Interviewer: An arginine stands out on this site, beside a helical face rich in isoleucine and alanine. The target is a predicted transcriptional regulator from Eubacteriales, or possibly one domain of it, and the design is an 86-residue minibinder.

Target sequence: MRVDRIYLIAKMAEKDMTLKRLCSITGVSRATLSAVRNGKKCSEDTGRKIAAALGVDVAEIVEMGE

Starting design: SKRKEAENLLEKAKKLYLEAVILARKKKNKKARKKLYESADLLAKITEIVHEWLEDSDDFEAAAKIIKTAKKILAGLQKTMAIINQ

A model of the two together, with the target as the first chain:
């Protein structure tokens, strides 16, 4: 899946969520989260972990056409 | 300084956003989308710079003002992307 990176960046800013804290909550590596924020595809499991950390449904973070 | 760096990136992000709006109005959606992503990348860097800045200082009010502006630009990016994707 590909995450809507504009939505991701906006939601992180809204929640005052750092990349460091997102790594801590999700257990996903900083390299993977940085790549996702730069538009790289990730596993559905990674996407679900990001959504859970942000308190949103995974469908809200999926880029259109995924 | 961290503050100056964040302010410079914020100005660049705003300019890229306004350029994207103009391109979207002209139906140049591929070019507009590219500018939106460039702006978003700068805004993400701003949030990290602000966190580093606040590790070494108590400039919470100045930092909050920069983040507030960054959030406004991000909302504009989301609206413009939604228009492009209609």
């Amino acid at each position: 899946m590909r995450v809507d990176r504009i939505y991701l960046i906006a939601k992180m800013a809204e929640k005052d969520m750092t990349l460091k804290r997102l790594c801590s909550i999700t257990g996903v590596s900083r390299a993977t989260l940085s790549a996702v924020r730069n538009g790289k595809k990730c596993s559905e499991d990674t996407g679900r972990k990001i959504a859970a950390a942000l308190g949103v449904d995974v469908a809200e973070i999926v880029e259109m056409g995924e | 300084s961290k503050r100056k760096e964040a302010e410079n990136l914020l100005e660049k992000a705003k300019k890229l956003y306004l350029e994207a709006v103009i391109l979207a109005r002209k139906k140049k959606n591929k070019k507009a989308r590219k500018k939106l992503y460039e702006s978003a990348d700068l805004l993400a860097k701003i949030t990290e710079i602000v966190h580093e800045w606040l590790e070494d200082s108590d400039d919470f009010e100045a930092a909050a003002k920069i983040i507030k502006t960054a959030k406004k630009i991000l909302a504009g990016l989301q609206k413009t992307m939604a228009i492009i994707n209609q």

How do they meet?

Designer: The structures and the changes in binding are all predictions, not measurements. That arginine, the target's Arg37, pairs with Glu48 on the binder's second helix, and the binder's Ala44 rests against it and Ile9. The third helix lies over the target's Ile6, Ile9, Ala10 and Ala13. Each trial makes one replacement in the parent, the best design so far.

Interviewer: The first trial, E48I, replaces that glutamate and its salt bridge to the target's Arg37. What happens?

Designer: It ranks far below the parent, and no reliable bound arrangement emerges. Isoleucine has no charge and cannot hydrogen-bond through its side chain, so it probably suits this polar spot poorly.

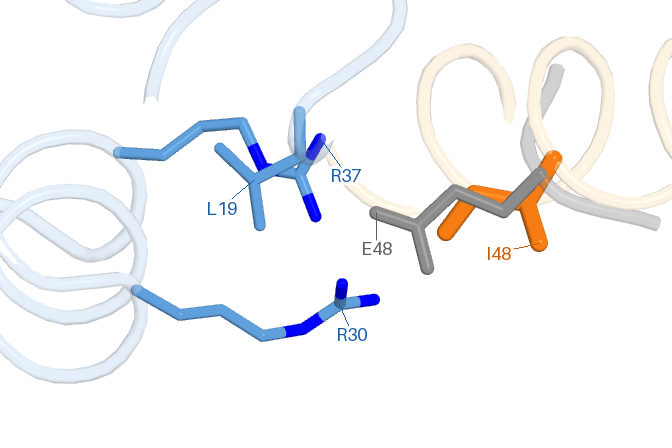
E48I near the target's Leu19, Arg30 and Arg37, with the old side chain gray, the new one orange and target residues blue. These views use one predicted model apiece and draw its polar contacts as dashes; the description keeps to bonds found in a majority of the models.

Interviewer: The binder's Lys71 lies against the target's Ala13. What does K71F do?

Designer: It is predicted to be very damaging, leaving the binder's placement uncertain. A rigid ring may not fit where lysine's flexible chain does.

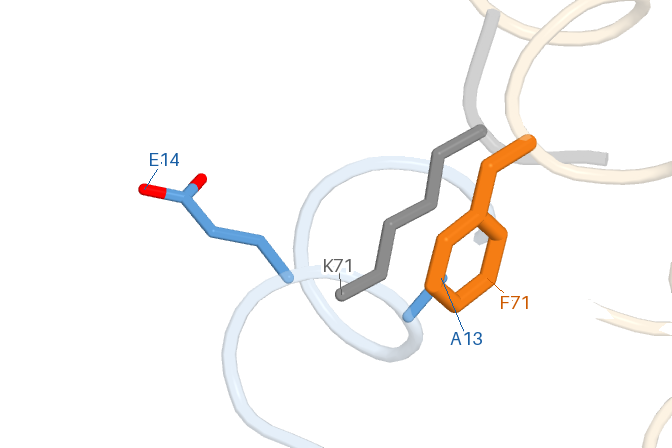
K71F with the target's Ala13 and Glu14.

Interviewer: And Y37D? The binder's Tyr37 covers the target's Arg5 and Ile6.

Designer: That ranks much lower, with no dependable model of the complex. Aspartate presumably lacks the broad surface that a ring offers isoleucine and the arginine's carbon chain.

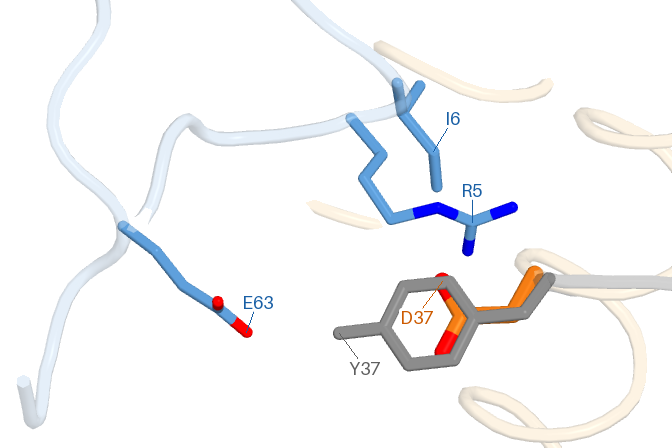
Y37D with the target's Arg5, Ile6 and Glu63.

Interviewer: K45D reverses a charge on the second helix, where Lys45 has no consistent contact with the target.

Designer: It ranks higher and becomes the parent. Asp45 forms a salt bridge with the target's Arg37, while the binder's Glu48 gives up its own and settles against Leu19. An acid probably makes a better neighbor for the arginine than another positive charge.

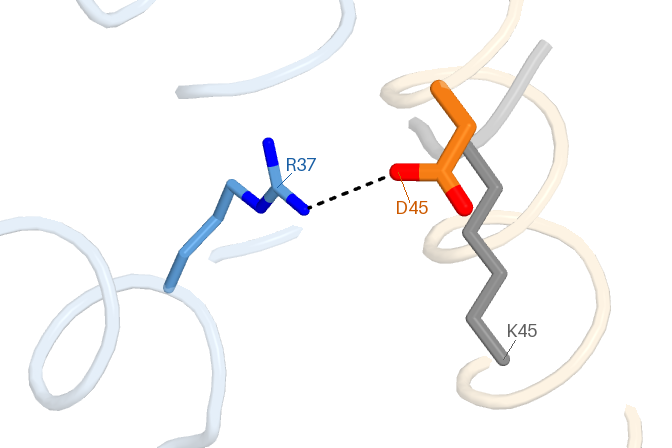
K45D with the target's Arg37.

Interviewer: The binder's Asp41 grazes the target's Ile9, Arg37 and Asn38. How does D41S fare?

Designer: It is predicted to be advantageous and is carried forward. Ser41 only brushes Asn38, and the binder's Glu48 regains its bridge to Arg37. Removing a charge beside the nonpolar Ile9 may help, as may easing the crowding of acids around the arginine.

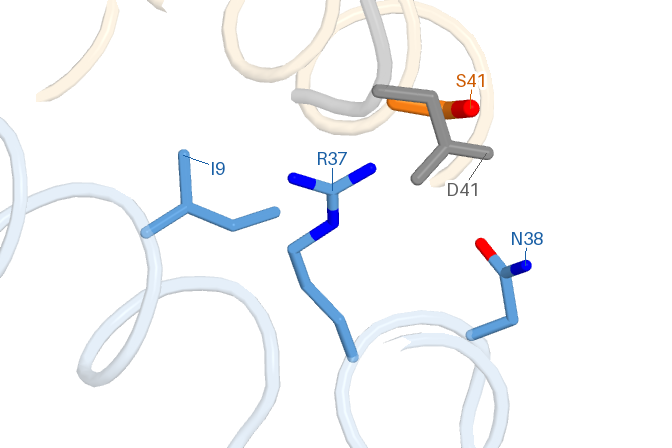
D41S with the target's Ile9, Arg37 and Asn38.

Interviewer: On the third helix, Leu77 sits against the target's Ile6. What about L77Q?

Designer: The design ranks far lower. Glutamine still reaches Ile6, but its polar amide is likely a poor substitute for leucine against a hydrocarbon side chain.

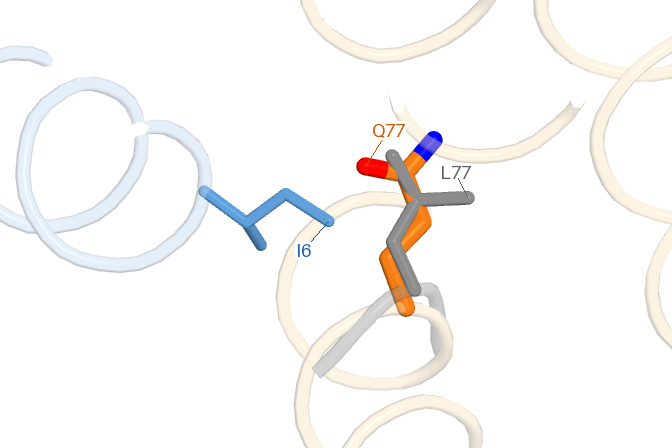
L77Q with the target's Ile6.

Interviewer: K68S shortens a binder lysine that makes no lasting contact with the target.

Designer: It is predicted to be tolerated, with essentially no change, so the parent stays. Serine makes no lasting contact either, which fits a position outside the interface.

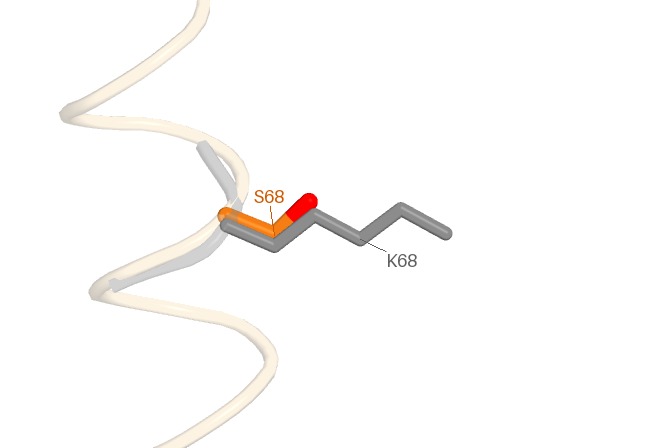
K68S, with no target residue close enough to draw.

Interviewer: The binder's His51 now hydrogen-bonds to the target's Asp16 and leans on Thr18. What comes of H51K?

Designer: A large drop in rank. Lysine keeps the Thr18 contact but makes no bond to Asp16, and the binder's Glu48 loses its salt bridge. Histidine's ring seems to place a hydrogen-bonding group in a way that a flexible positive chain does not.

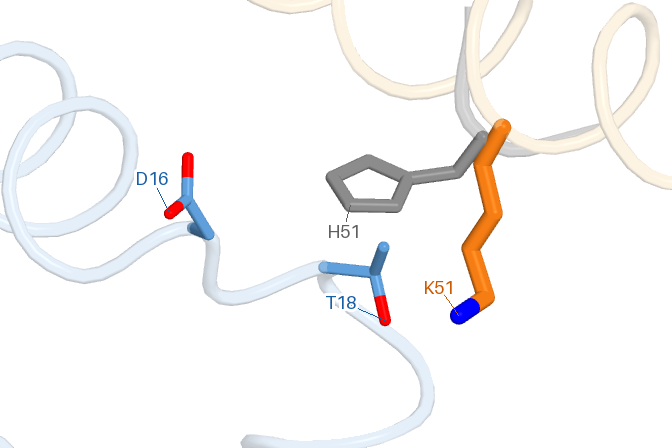
H51K with the target's Asp16 and Thr18.

Interviewer: E48I comes up again. In this parent, Glu48 touches the target's Thr18 and Leu19, hydrogen-bonds to the Leu19 backbone and pairs with Arg37.

Designer: Again it is predicted to be severely damaging, with no trustworthy placement. K45D ranks higher despite losing this salt bridge, so the bridge is unlikely to be the whole explanation. The backbone bond, which isoleucine cannot make, may matter too.

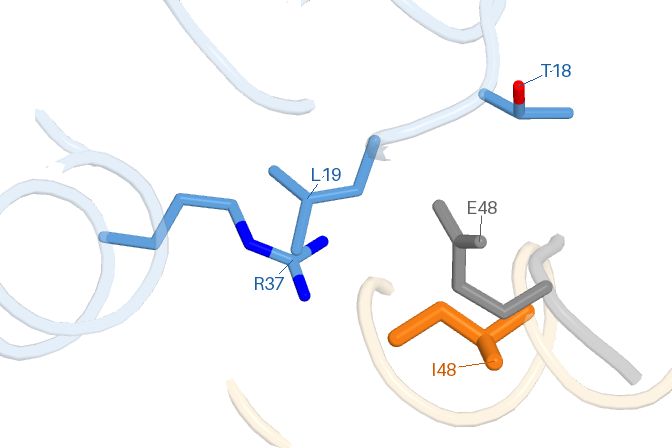
E48I with the target's Thr18, Leu19 and Arg37.

Interviewer: L77F puts a ring where the binder's leucine meets the target's Ile6. How does it rank?

Designer: Far lower, and the complex can no longer be modelled with confidence. With both glutamine and phenylalanine faring badly, the position appears to need leucine's size and shape as well as its nonpolar character.

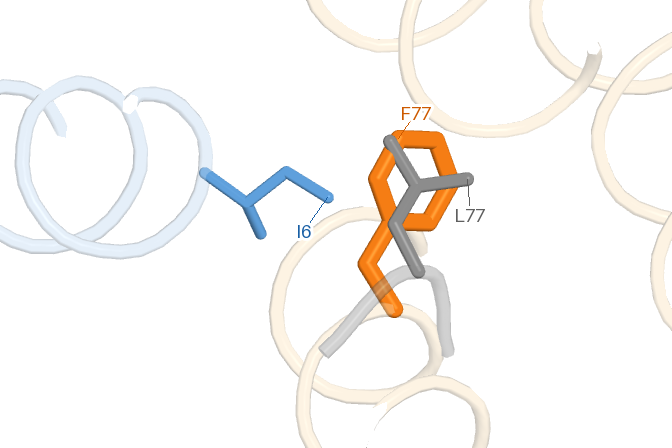
L77F with the target's Ile6.

Interviewer: What does Y37D do in this parent, where the binder's tyrosine still covers the target's Arg5 and Ile6?

Designer: It too ranks far lower. This time Asp37 forms a salt bridge with Arg5, and the binder's Ser41 hydrogen-bonds to the same arginine, but the Ile6 contact is gone. The new polar links apparently cannot make up for the ring's packing.

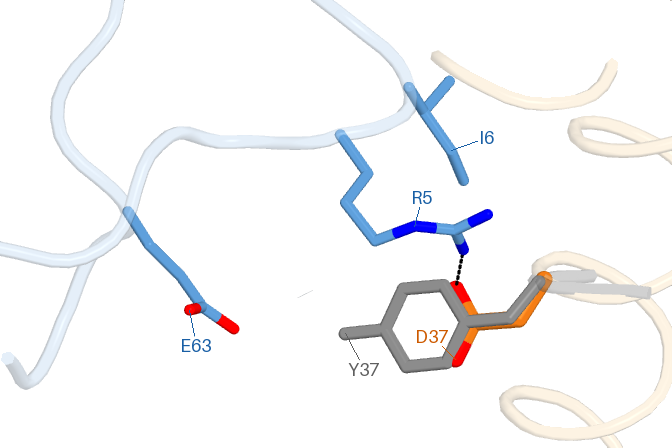
Y37D with the target's Arg5, Ile6 and Glu63.

Interviewer: The binder's Gln78 lightly touches the target's Ile6, Tyr7 and Ala10. And Q78I?

Designer: That is predicted to be damaging, though less drastically. Isoleucine only skims Ile6 and Ala10 and no longer reaches Tyr7. This rim position may prefer a longer, polar side chain.

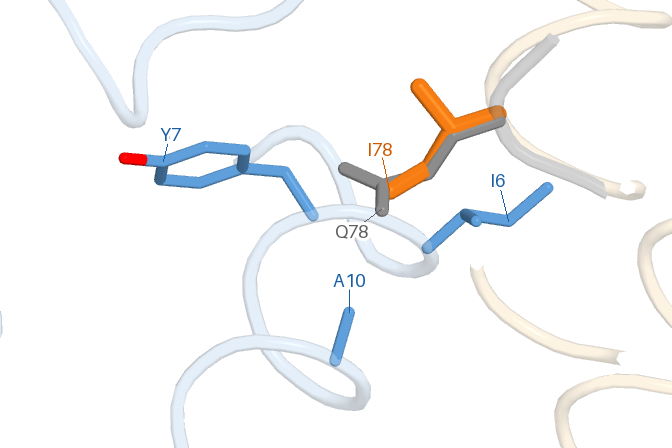
Q78I with the target's Ile6, Tyr7 and Ala10.

Interviewer: L74I swaps isomers where the binder's Leu74 rests on the target's Ile9 and Ala10.

Designer: It ranks about level with the parent and is not kept. Ile74 holds Ala10 but loses Ile9, and the salt bridge from the binder's Glu48 drops out. A similar hydrophobic side chain seems to be enough.

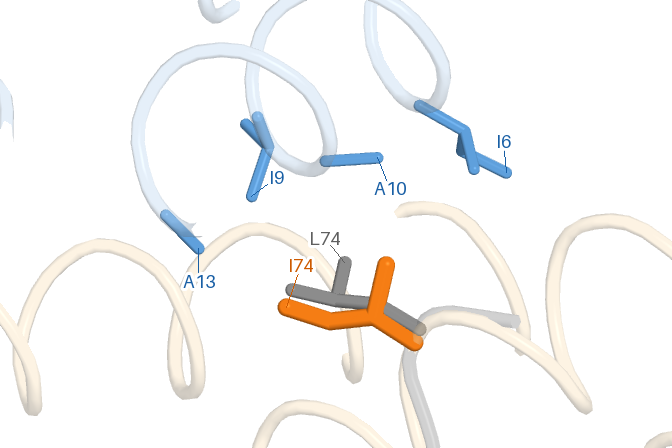
L74I with the target's Ile6, Ile9, Ala10 and Ala13.

Interviewer: Y37N offers a neutral amide in place of the binder's ring over the target's Arg5 and Ile6. What is the result?

Designer: It is predicted to be highly damaging, and no convincing complex appears. Since asparagine fares badly just as aspartate does, the likely problem is losing the large ring, rather than adding a charge.

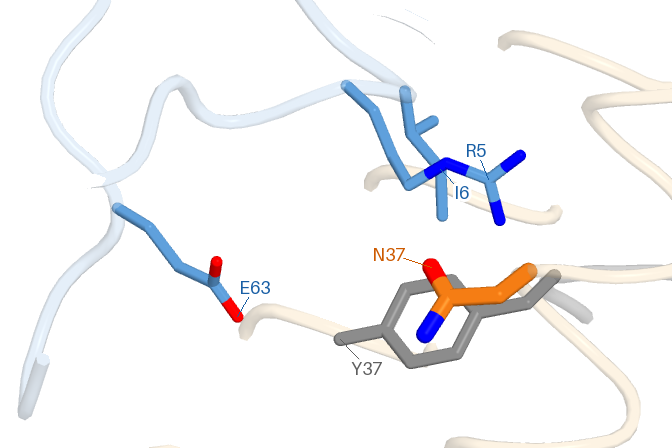
Y37N with the target's Arg5, Ile6 and Glu63.

Interviewer: The binder's Thr47 makes only glancing contact with the target's Ala13. What does T47H do?

Designer: It ranks higher, giving a new parent. His47 lies against the target's Asp16 and Met17 and hydrogen-bonds to Asp16. The larger side chain probably helps by reaching a loop that threonine falls short of.

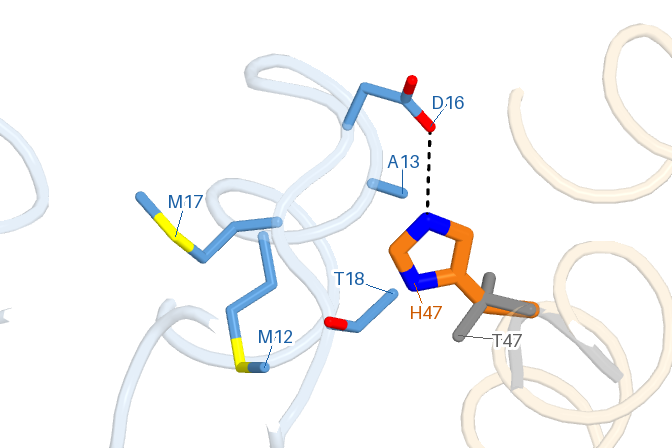
T47H with the target's Met12, Ala13, Asp16, Met17 and Thr18.

Interviewer: R33F replaces a binder arginine that has no regular partner on the target.

Designer: This one ranks lower. Phenylalanine finds no partner either, although the binder's His47 picks up the target's Thr18 and its Met81 picks up Ile6. The contacts do not explain the decline.

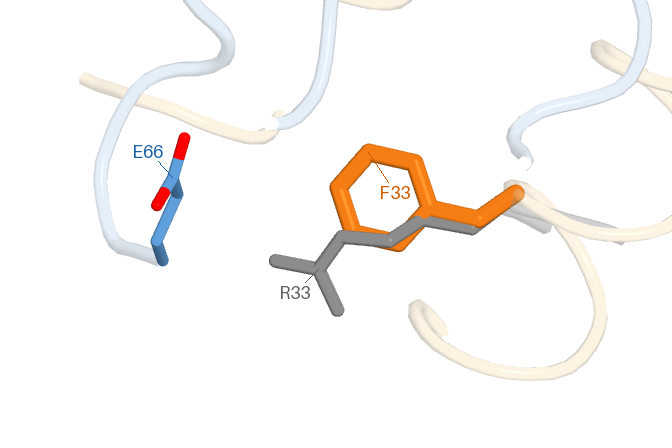
R33F with the target's Glu66.

Interviewer: The binder's Ile46 also has no stable contact with the target. How about I46V?

Designer: It is predicted to be advantageous and joins the parent. Valine makes no stable contact, and the neighboring His47 even loses its hydrogen bond to Asp16. A change in the binder's own packing is possible, but the interface offers no explanation.

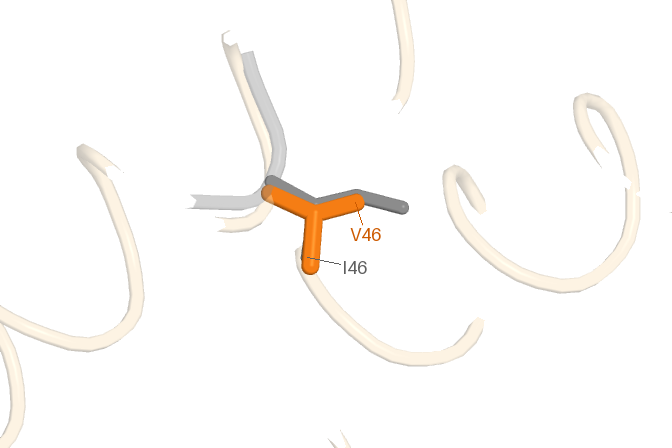
I46V, with no target residue close enough to draw.

Interviewer: Q78E adds a charge where the binder's glutamine brushes the target's Ile6, Tyr7 and Ala10.

Designer: It is predicted to be tolerated, without a gain, so glutamine stays. Glutamate keeps all the same light contacts. Set beside Q78I, this suggests that length and polarity count for more here than charge.

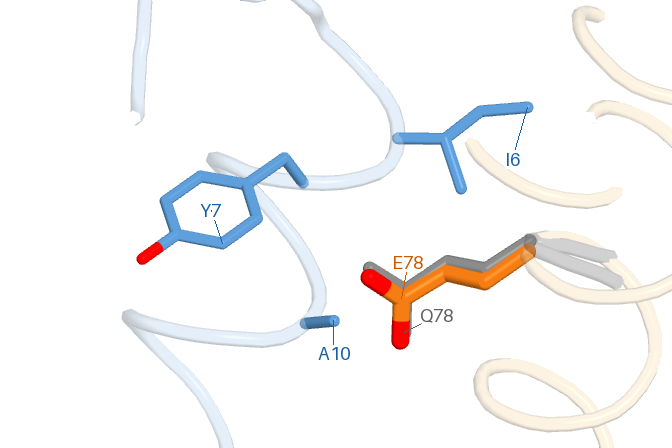
Q78E with the target's Ile6, Tyr7 and Ala10.

Interviewer: What about H51I, replacing the binder histidine that bonds to the target's Asp16 and touches Thr18?

Designer: It ranks far below the parent. Isoleucine, like lysine, keeps Thr18 but makes no bond to Asp16. That shared loss points to the hydrogen bond, or the ring's fit around it, as the likely cause.

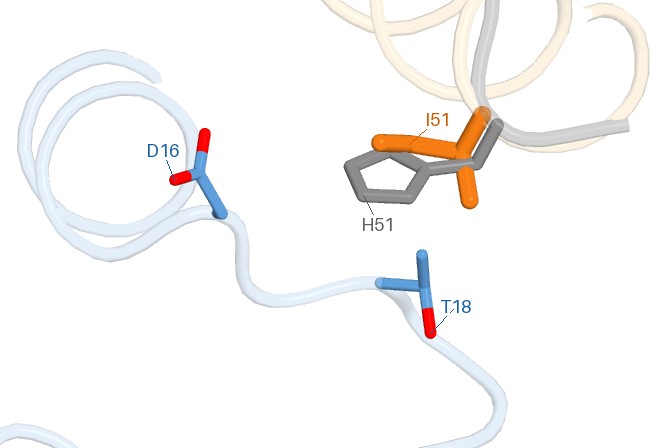
H51I with the target's Asp16 and Thr18.

Interviewer: Which design comes out best overall?

Designer: The one carrying D41S/K45D/I46V/T47H, all on the second helix. It ranks far higher than the start, and its interface is predicted with confidence.

Final design: SKRKEAENLLEKAKKLYLEAVILARKKKNKKARKKLYESASLLADVHEIVHEWLEDSDDFEAAAKIIKTAKKILAGLQKTMAIINQ

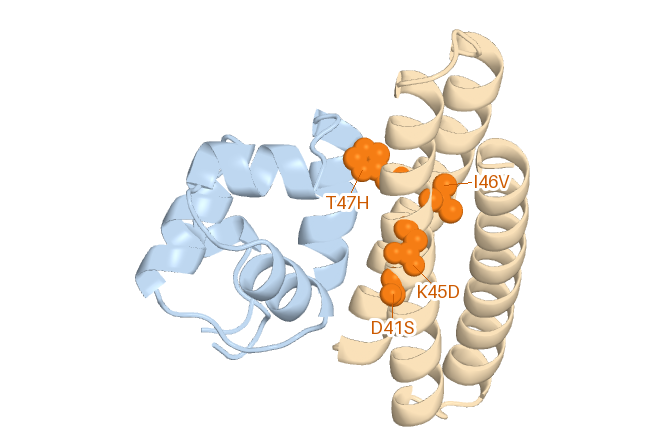
The whole final complex, with the target pale blue, the binder pale orange and the side chains that differ from the start as orange spheres.

Interviewer: So what does this target want from a binder?

Designer: Over its helical face, the predictions favor well-fitted packing: the binder's Tyr37 on Arg5 and Ile6, Leu77 on Ile6, leucine or isoleucine at 74 over Ala10, and Lys71 along Ala13. Around the target's Arg37, they favor an acid at binder position 45 and a small neutral residue at 41, with Ala44 resting on the arginine and Ile9.

At the target's loop, they favor the binder's His47 against Asp16 and Met17, and His51 bonded to Asp16. Glu48 belongs beside Thr18 and Leu19, where the final design keeps its backbone hydrogen bond but not its salt bridge. Binder position 78 suits glutamine or glutamate, and valine is preferred at 46 for unclear reasons.

The predictions argue against small polar residues at binder position 37, even with a new salt bridge, and against glutamine at 77 or lysine at 51. They also disfavor isoleucine at 48, 51 or 78 and phenylalanine at 33, 71 or 77, so a more hydrophobic side chain is no shortcut to better predicted binding.